# Mutating a nanobody against a STAS/SEC14 domain protein

The target is a STAS/SEC14 domain-containing protein from Cytophagales.

Target sequence: MQTLFSSAYLYIYLHRTTHPTLELHWLDFVPSADFRACIDELMRLARAHQAKALIADNRLLRALRQADLQWSGDVVFRGLSELGGQRFAAVESLDAMNRMGVQALVATVIPDTALTSQFFTTIEEARAWATAPL

Starting nanobody, numbered sequentially: EVKLVESGGGLVQPGGSLRLSCAASGFTSSIIRMAWYRQTPGKQRDLVADILKGRQINYGDSVKGRFTISRDNTKNTVYLQMNSLKPEDTAVYYCTAVRRRPSGFQSVDESWGQGTQVTVSS

Folding the sequences together gives this model.
């Protein structure tokens, strides 16, 4: 597992076992501009590494502004699907507002993509699912 | 600035155990990541394990199940418990810490220790 991105708000790791899988770890509350910049970098790396799966560890991520949440769902899910991505795994946030927002976003956006999504409470389960053979 | 002091390296037989320590001092309240890397001569440093703000732990594939990273929250010290050691674990082990800078988008400082030698041989 390789570290691709290090910042005050987000770490991104690469798994290369069966297929390229990006794993995100959010570290704190993230201001709107920084959140959008992190998502832009995620998509740059997803494209550069031809990511087939994405794992988002959202446990420390707090409630997001609705506009940022909707924008990120459109950018990430549609973008990952267009790259040939197939899986989105999320480890649910400890913050109930974030959990509800992400669940609603997934329910709204994922059906229009080629992605399959699943929610987890542990990173180990998320990794096992996302990195399983396609 | 964060200063890092590693200790606990040495010579051990295959199958043996060692415990590395990394004590952080200075501006430690802003630390967001502590990690262990290792380097063999002529190769790049490889991630062994990291711990993010005390919540998320990651391991390199070759050490998963054998090594355990932990943190003493009261001392700003991270440990690497190395069990079932193999000759291929022979390397210089480096501690690193990443702290958040007070300014700018995604500004961080990375500090490195001087390293501690681990040698696994019969």
């Amino acid at each position: 597992m390789q570290t691709l991105f290090s910042s005050a708000y987000l770490y991104i790791y690469l798994h290369r076992t069966t297929h390229p899988t990006l794993e995100l770890h959010w570290l704190d509350f993230v201001p709107s501009a920084d959140f959008r910049a992190c998502i832009d970098e995620l998509m740059r790396l997803a494209r550069a590494h031809q990511a087939k799966a994405l794992i988002a560890d959202n446990r420390l991520l707090r409630a997001l502004r609705q506009a940022d949440l909707q924008w990120s769902g459109d950018v990430v899910f549609r973008g990952l699907s267009e790259l040939g991505g197939q899986r989105f795994a999320a480890v649910e946030s400890l913050d109930a507002m974030n959990r509800m927002g992400v669940q609603a976003l997934v329910a709204t956006v994922i059906p229009d993509t080629a992605l399959t999504s699943q929610f987890f409470t542990t990173i180990e389960e998320a990794r096992a699912w996302a990195t399983a053979p396609l | 600035e964060v200063k890092l002091v590693e200790s606990g390296g040495g010579l051990v037989q295959p199958g043996g155990s060692l415990r590395l320590s990394c004590a952080a001092s200075g501006f430690t309240s802003s630390i967001i990541r502590m990690a262990w890397y290792r380097q063999t001569p002529g190769k790049q440093r490889d991630l062994v394990a990291d711990i993010l703000k005390g919540r998320q732990i990651n391991y390199g594939d070759s050490v998963k199940g054998r090594f355990t990273i932990s943190r003493d929250n009261t001392k700003n010290t991270v440990y690497l418990q190395m069990n079932s050691l193999k000759p291929e674990d022979t390397a210089v082990y480096y501690c690193t810490a990443v702290r958040r800078r007070p300014s700018g988008f995604q500004s961080v400082d990375e500090s490195w220790g001087q390293g501690t030698q681990v040698t696994v041989s019969s």

All structures and binding changes here are computed predictions, not measurements.

## 1. D50F and R55G

Q: Would D50F with R55G likely compromise the binder's hold on the target?

A: Yes, the predicted hold is far weaker. Binder Asp50 lies against target Tyr13 and hydrogen-bonds to it, while binder Arg55 has no steady partner. Phenylalanine cannot make that bond and may crowd the site, but the mutant cannot be placed reliably, and neither mutation can be blamed alone.

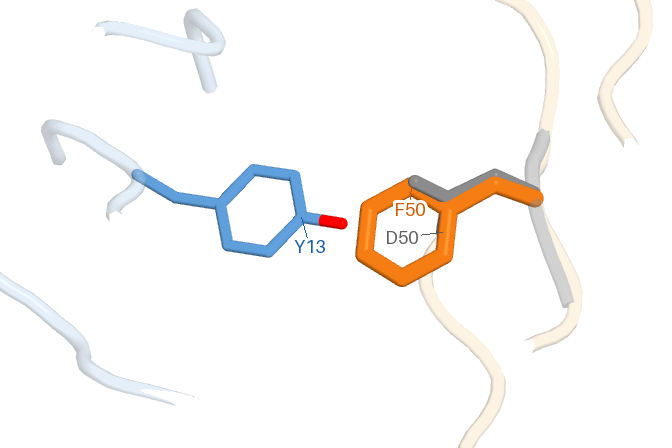
D50F near target Tyr13, overlaid on the earlier pose, with the old side chain gray, the new one orange and the target blue. Throughout, dashed lines are the polar contacts of just the one model drawn; only those that persist from model to model count as bonds in the text.

## 2. L52I and Q106G

Q: Does binding survive L52I with Q106G intact?

A: No, it is predicted to weaken. Binder Leu52 nestles against target Tyr11, His25 and Leu27, and binder Gln106 meets target Ser7. Isoleucine branches closer to the backbone and glycine has no side chain, so either could spoil the packing, though the mutant's pose is uncertain.

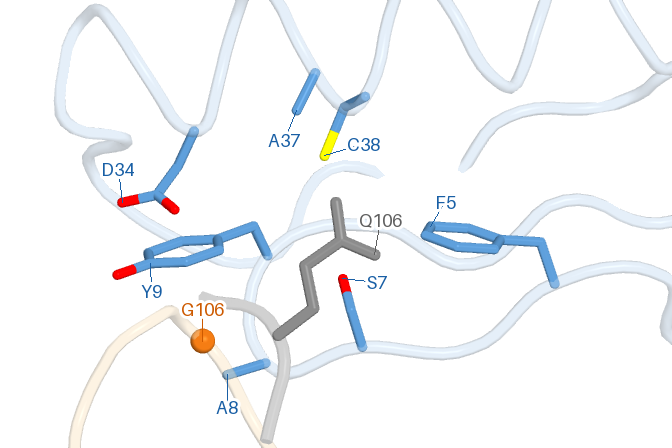
Q106G among target Phe5, Ser7, Ala8 and Cys38.

## 3. F105V

Q: Does F105V leave the binder's affinity intact?

A: No, predicted affinity drops. Binder Phe105, in CDR3, rests against Asp34 on a target helix. No dependable pose emerges for valine. Its branched side chain may constrain the loop, so the result need not mean that the ring is essential.

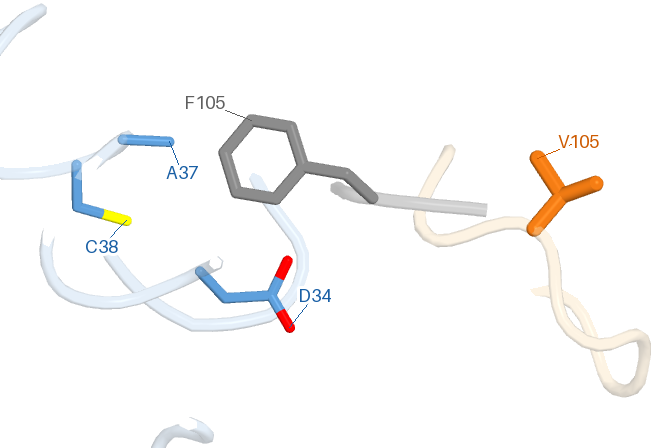
F105V overlaid on the earlier pose, near target Asp34, Ala37 and Cys38.

## 4. R100F

Q: Would R100F likely loosen the binder's hold?

A: Yes, the modelled loss is large. Binder Arg100 forms a salt bridge with target Asp28 and a hydrogen bond to the backbone of target Ala8. The mutant's placement is unresolved, but phenylalanine can supply neither interaction, which probably explains the loss.

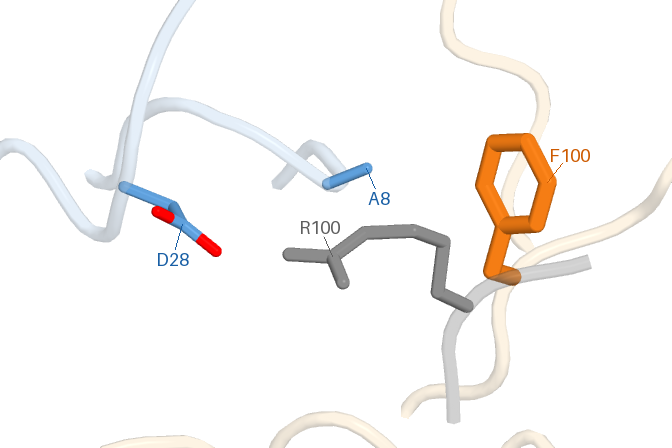
R100F beside target Ala8 and Asp28.

## 5. Q56D

Q: Does binding survive Q56D intact?

A: No, computed binding weakens. Binder Gln56, in CDR2, touches target His25 and Ile123 and hydrogen-bonds to target Arg59. Aspartate is shorter and brings a negative charge toward target Asp57. Either feature could hurt, but there is no trustworthy pose to check.

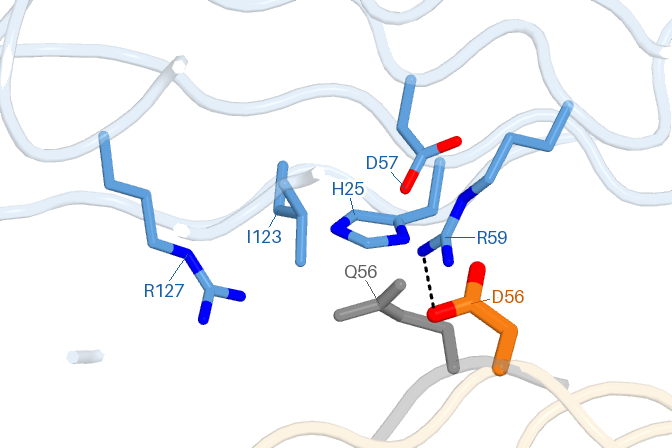
Q56D near target His25, Asp57, Arg59 and Ile123.

## 6. Q56I and N58D

Q: Do Q56I and N58D leave affinity intact?

A: No, it is expected to drop. Isoleucine cannot keep binder Gln56's hydrogen bond to target Arg59. Binder Asn58, which contacts target Met1 and Tyr13 and hydrogen-bonds to target Arg127, gives way to a charged residue. The new geometry is uncertain, and the two effects cannot be separated.

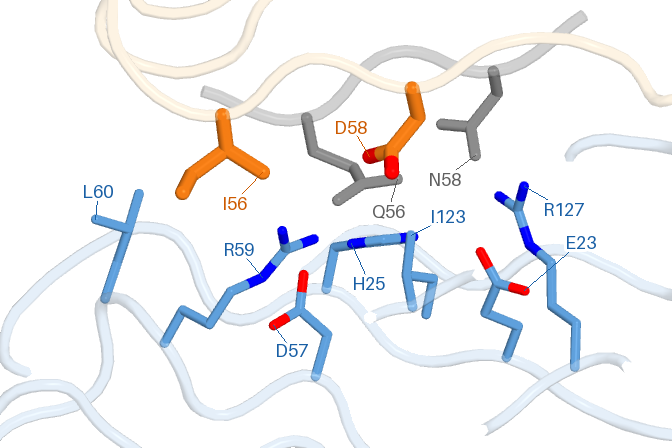
Q56I and N58D near target Glu23, His25, Asp57, Arg59 and Arg127.

## 7. I57M

Q: Would I57M likely compromise the hold?

A: Unlikely; the predicted hold stays about the same. Either side chain only grazes target Arg127, so its shape seems to matter little. Binder Asn58 gains a hydrogen bond to target Tyr13 without clear benefit. The starting sequence remains the working design.

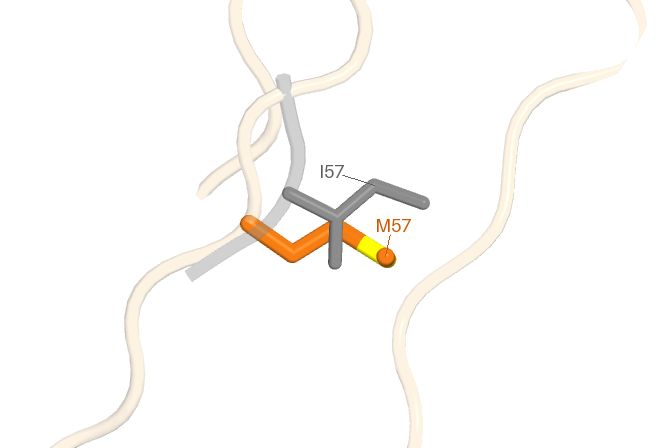
I57M, with no target residue close enough to draw.

## 8. Q106M

Q: Does binding survive Q106M intact?

A: Yes, and it is predicted to improve. Where glutamine met target Ser7, methionine reaches target Phe5 and Cys38, nonpolar neighbours that plausibly suit its flexible, hydrophobic chain. Binder Gln56 gains a hydrogen bond to the backbone of target Trp26, although binder Arg100 loses its bond to target Ala8 and binder Val108 its packing there. Q106M joins the working design.

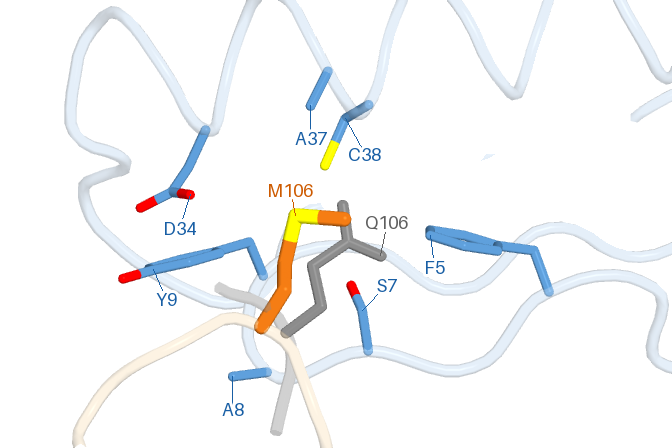
Q106M among target Phe5, Ser7, Tyr9, Asp34 and Cys38.

## 9. F105G

Q: Does F105G leave affinity unchanged?

A: No, predicted affinity rises sharply. In the working design, binder Phe105 only brushes target Ala8, and glycine similarly skims target Ala8 and Tyr9. However, binder Arg100 and Val108 recover their interactions with target Ala8, while binder Gln56 loses its bond to target Trp26.

Glycine may let CDR3 settle in a way that the stiffer valine could not, though valine was tested without Met106. F105G is carried forward.

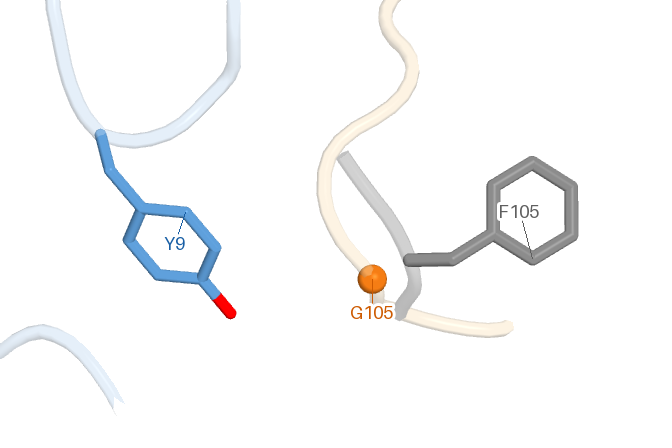
F105G beside target Tyr9.

## 10. S30G and N58I

Q: Would S30G with N58I likely compromise the hold?

A: Yes, the modelled hold weakens. Binder position 30 has no steady contact before or after. Binder Asn58 sits against target Met1 and Tyr13 and hydrogen-bonds to target Tyr13 and Arg127, whereas isoleucine meets only target His25. That makes N58I the likelier cause, though this pair cannot prove it.

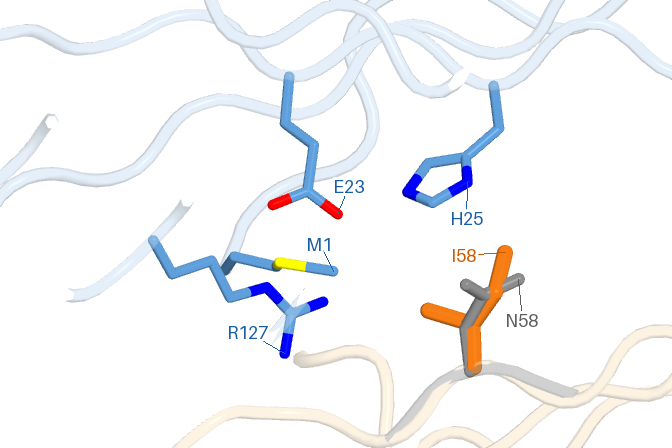
N58I near target Met1, Glu23, His25 and Arg127, with the old binder overlaid on the new pose.

## 11. N58I

Q: Does binding survive N58I alone intact?

A: No, predicted binding weakens. Isoleucine again trades asparagine's contacts for target His25, and the interface shifts as in the previous mutant. Binder Arg33 moves its hydrogen bond from target Thr3 to Tyr13, and binder Tyr37 and Gln44 gain bonds to target Thr3 and Gln2, respectively. Packing is lost between binder Ile32 and target Leu27, and between binder Asp50 and target Tyr13. In this arrangement, the gains apparently fail to cover the losses.

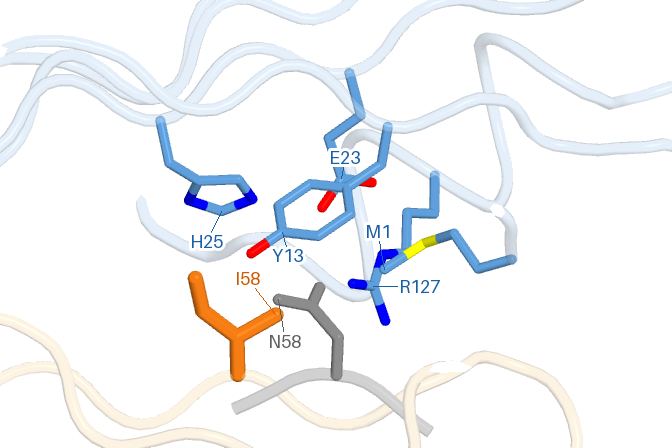
N58I among target Met1, Tyr13, Glu23, His25 and Arg127.

## 12. N58D

Q: Does N58D leave affinity intact?

A: No, computed affinity falls steeply. Aspartate gives up asparagine's contacts, with the same shifts elsewhere as N58I. It touches target His25 and forms a salt bridge with target Arg59, but also sits close to target Asp57. Repulsion and the lost contacts probably outweigh the bridge.

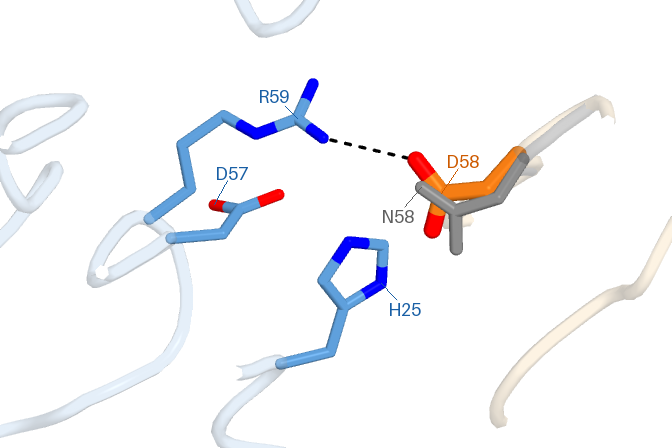
N58D near target His25, Asp57 and Arg59, with the old binder overlaid on the new pose.

## 13. S30G

Q: Would S30G alone likely loosen the hold?

A: Unlikely; the predicted hold is essentially unchanged. Neither residue at this CDR1 position engages the target steadily, which supports N58I as the cause of the loss in mutant 10. S30G is not kept.

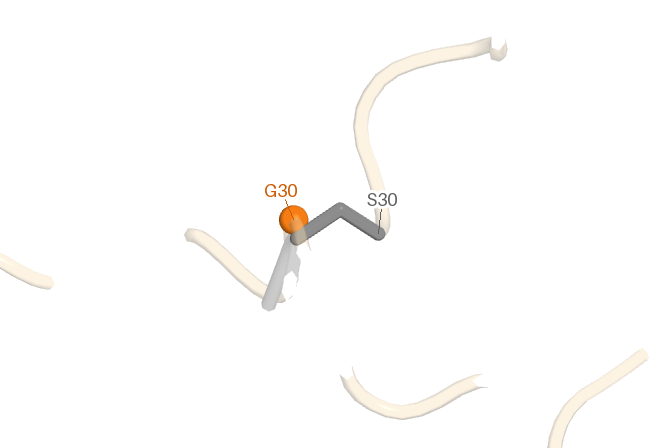
S30G, with no target residue near enough to show.

## 14. V98T and M106G

Q: Does binding survive V98T with M106G intact?

A: No, it is expected to weaken. Binder Val98 lightly touches target Ser6 and Tyr11, and threonine retains only the latter. Binder Met106 now fits among target Phe5, Tyr9, Asp34, Ala37 and Cys38. Glycine loses all that packing, keeping just the backbone hydrogen bond to target Ala8. Binder Arg100 also loses its links to target Ala8 and Asp28. Removing methionine is the likelier cause, although it is not tested alone.

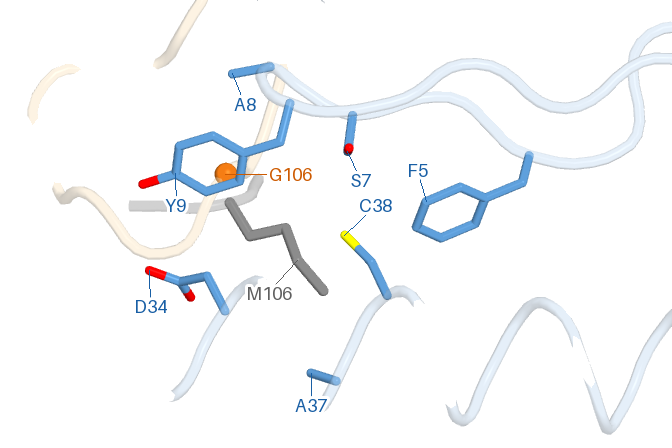
M106G among target Phe5, Tyr9, Asp34, Ala37 and Cys38.

## 15. R55D and N58I

Q: Do R55D and N58I leave affinity unchanged?

A: No, predicted affinity increases. This time binder Ile58 keeps contact with target Met1 and Tyr13 while adding His25. Binder Gln56 gains hydrogen bonds to target His25 and the Trp26 backbone, and the backbone of binder Ile57 bonds to target Arg127. Binder Arg33 loses its bond to target Thr3.

Since N58I alone fares worse, R55D appears to change how CDR2 seats. The contacts do not show how, as position 55 has no steady partner in either form. Both mutations join the working design.

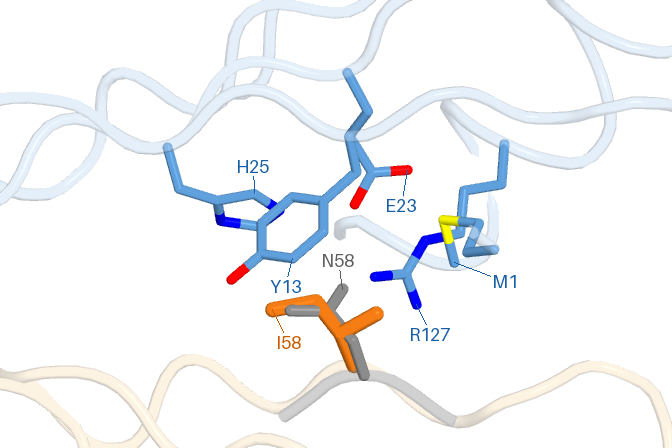
N58I beside target Met1, Tyr13, Glu23, His25 and Arg127.

## What this target wants from a binder

The best design overall carries R55D, N58I, F105G and Q106M. It has a confidently modelled interface and is predicted to bind far better than the start.

Final sequence: EVKLVESGGGLVQPGGSLRLSCAASGFTSSIIRMAWYRQTPGKQRDLVADILKGDQIIYGDSVKGRFTISRDNTKNTVYLQMNSLKPEDTAVYYCTAVRRRPSGGMSVDESWGQGTQVTVSS

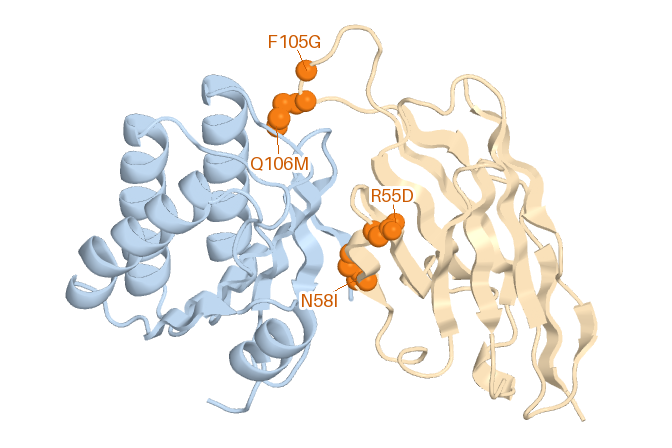
The final complex, with the target pale blue, the binder pale orange and side chains that differ from the start as orange spheres.

In the binder's CDR3, the predictions favor methionine at 106 to reach target Phe5 and Cys38, glycine beside it at 105, and arginine at 100 to link target Ala8 and Asp28.

In CDR2, they favor keeping Asp50, Leu52 and Gln56 against the target strands bearing Tyr11, Tyr13 and His25. Hydrophobic Ile58 suits this surface too, but is favored only alongside Asp55. Binder Ile32 packs against target Ala8 and Leu27, and binder Lys53 pairs with target Asp28, though neither is varied here.

The predictions argue against aspartate at binder positions 56 and 58, near target Asp57, and against phenylalanine at 100 or valine at 105. Paired mutations also cast doubt on a bulky ring at 50 and glycine at 106.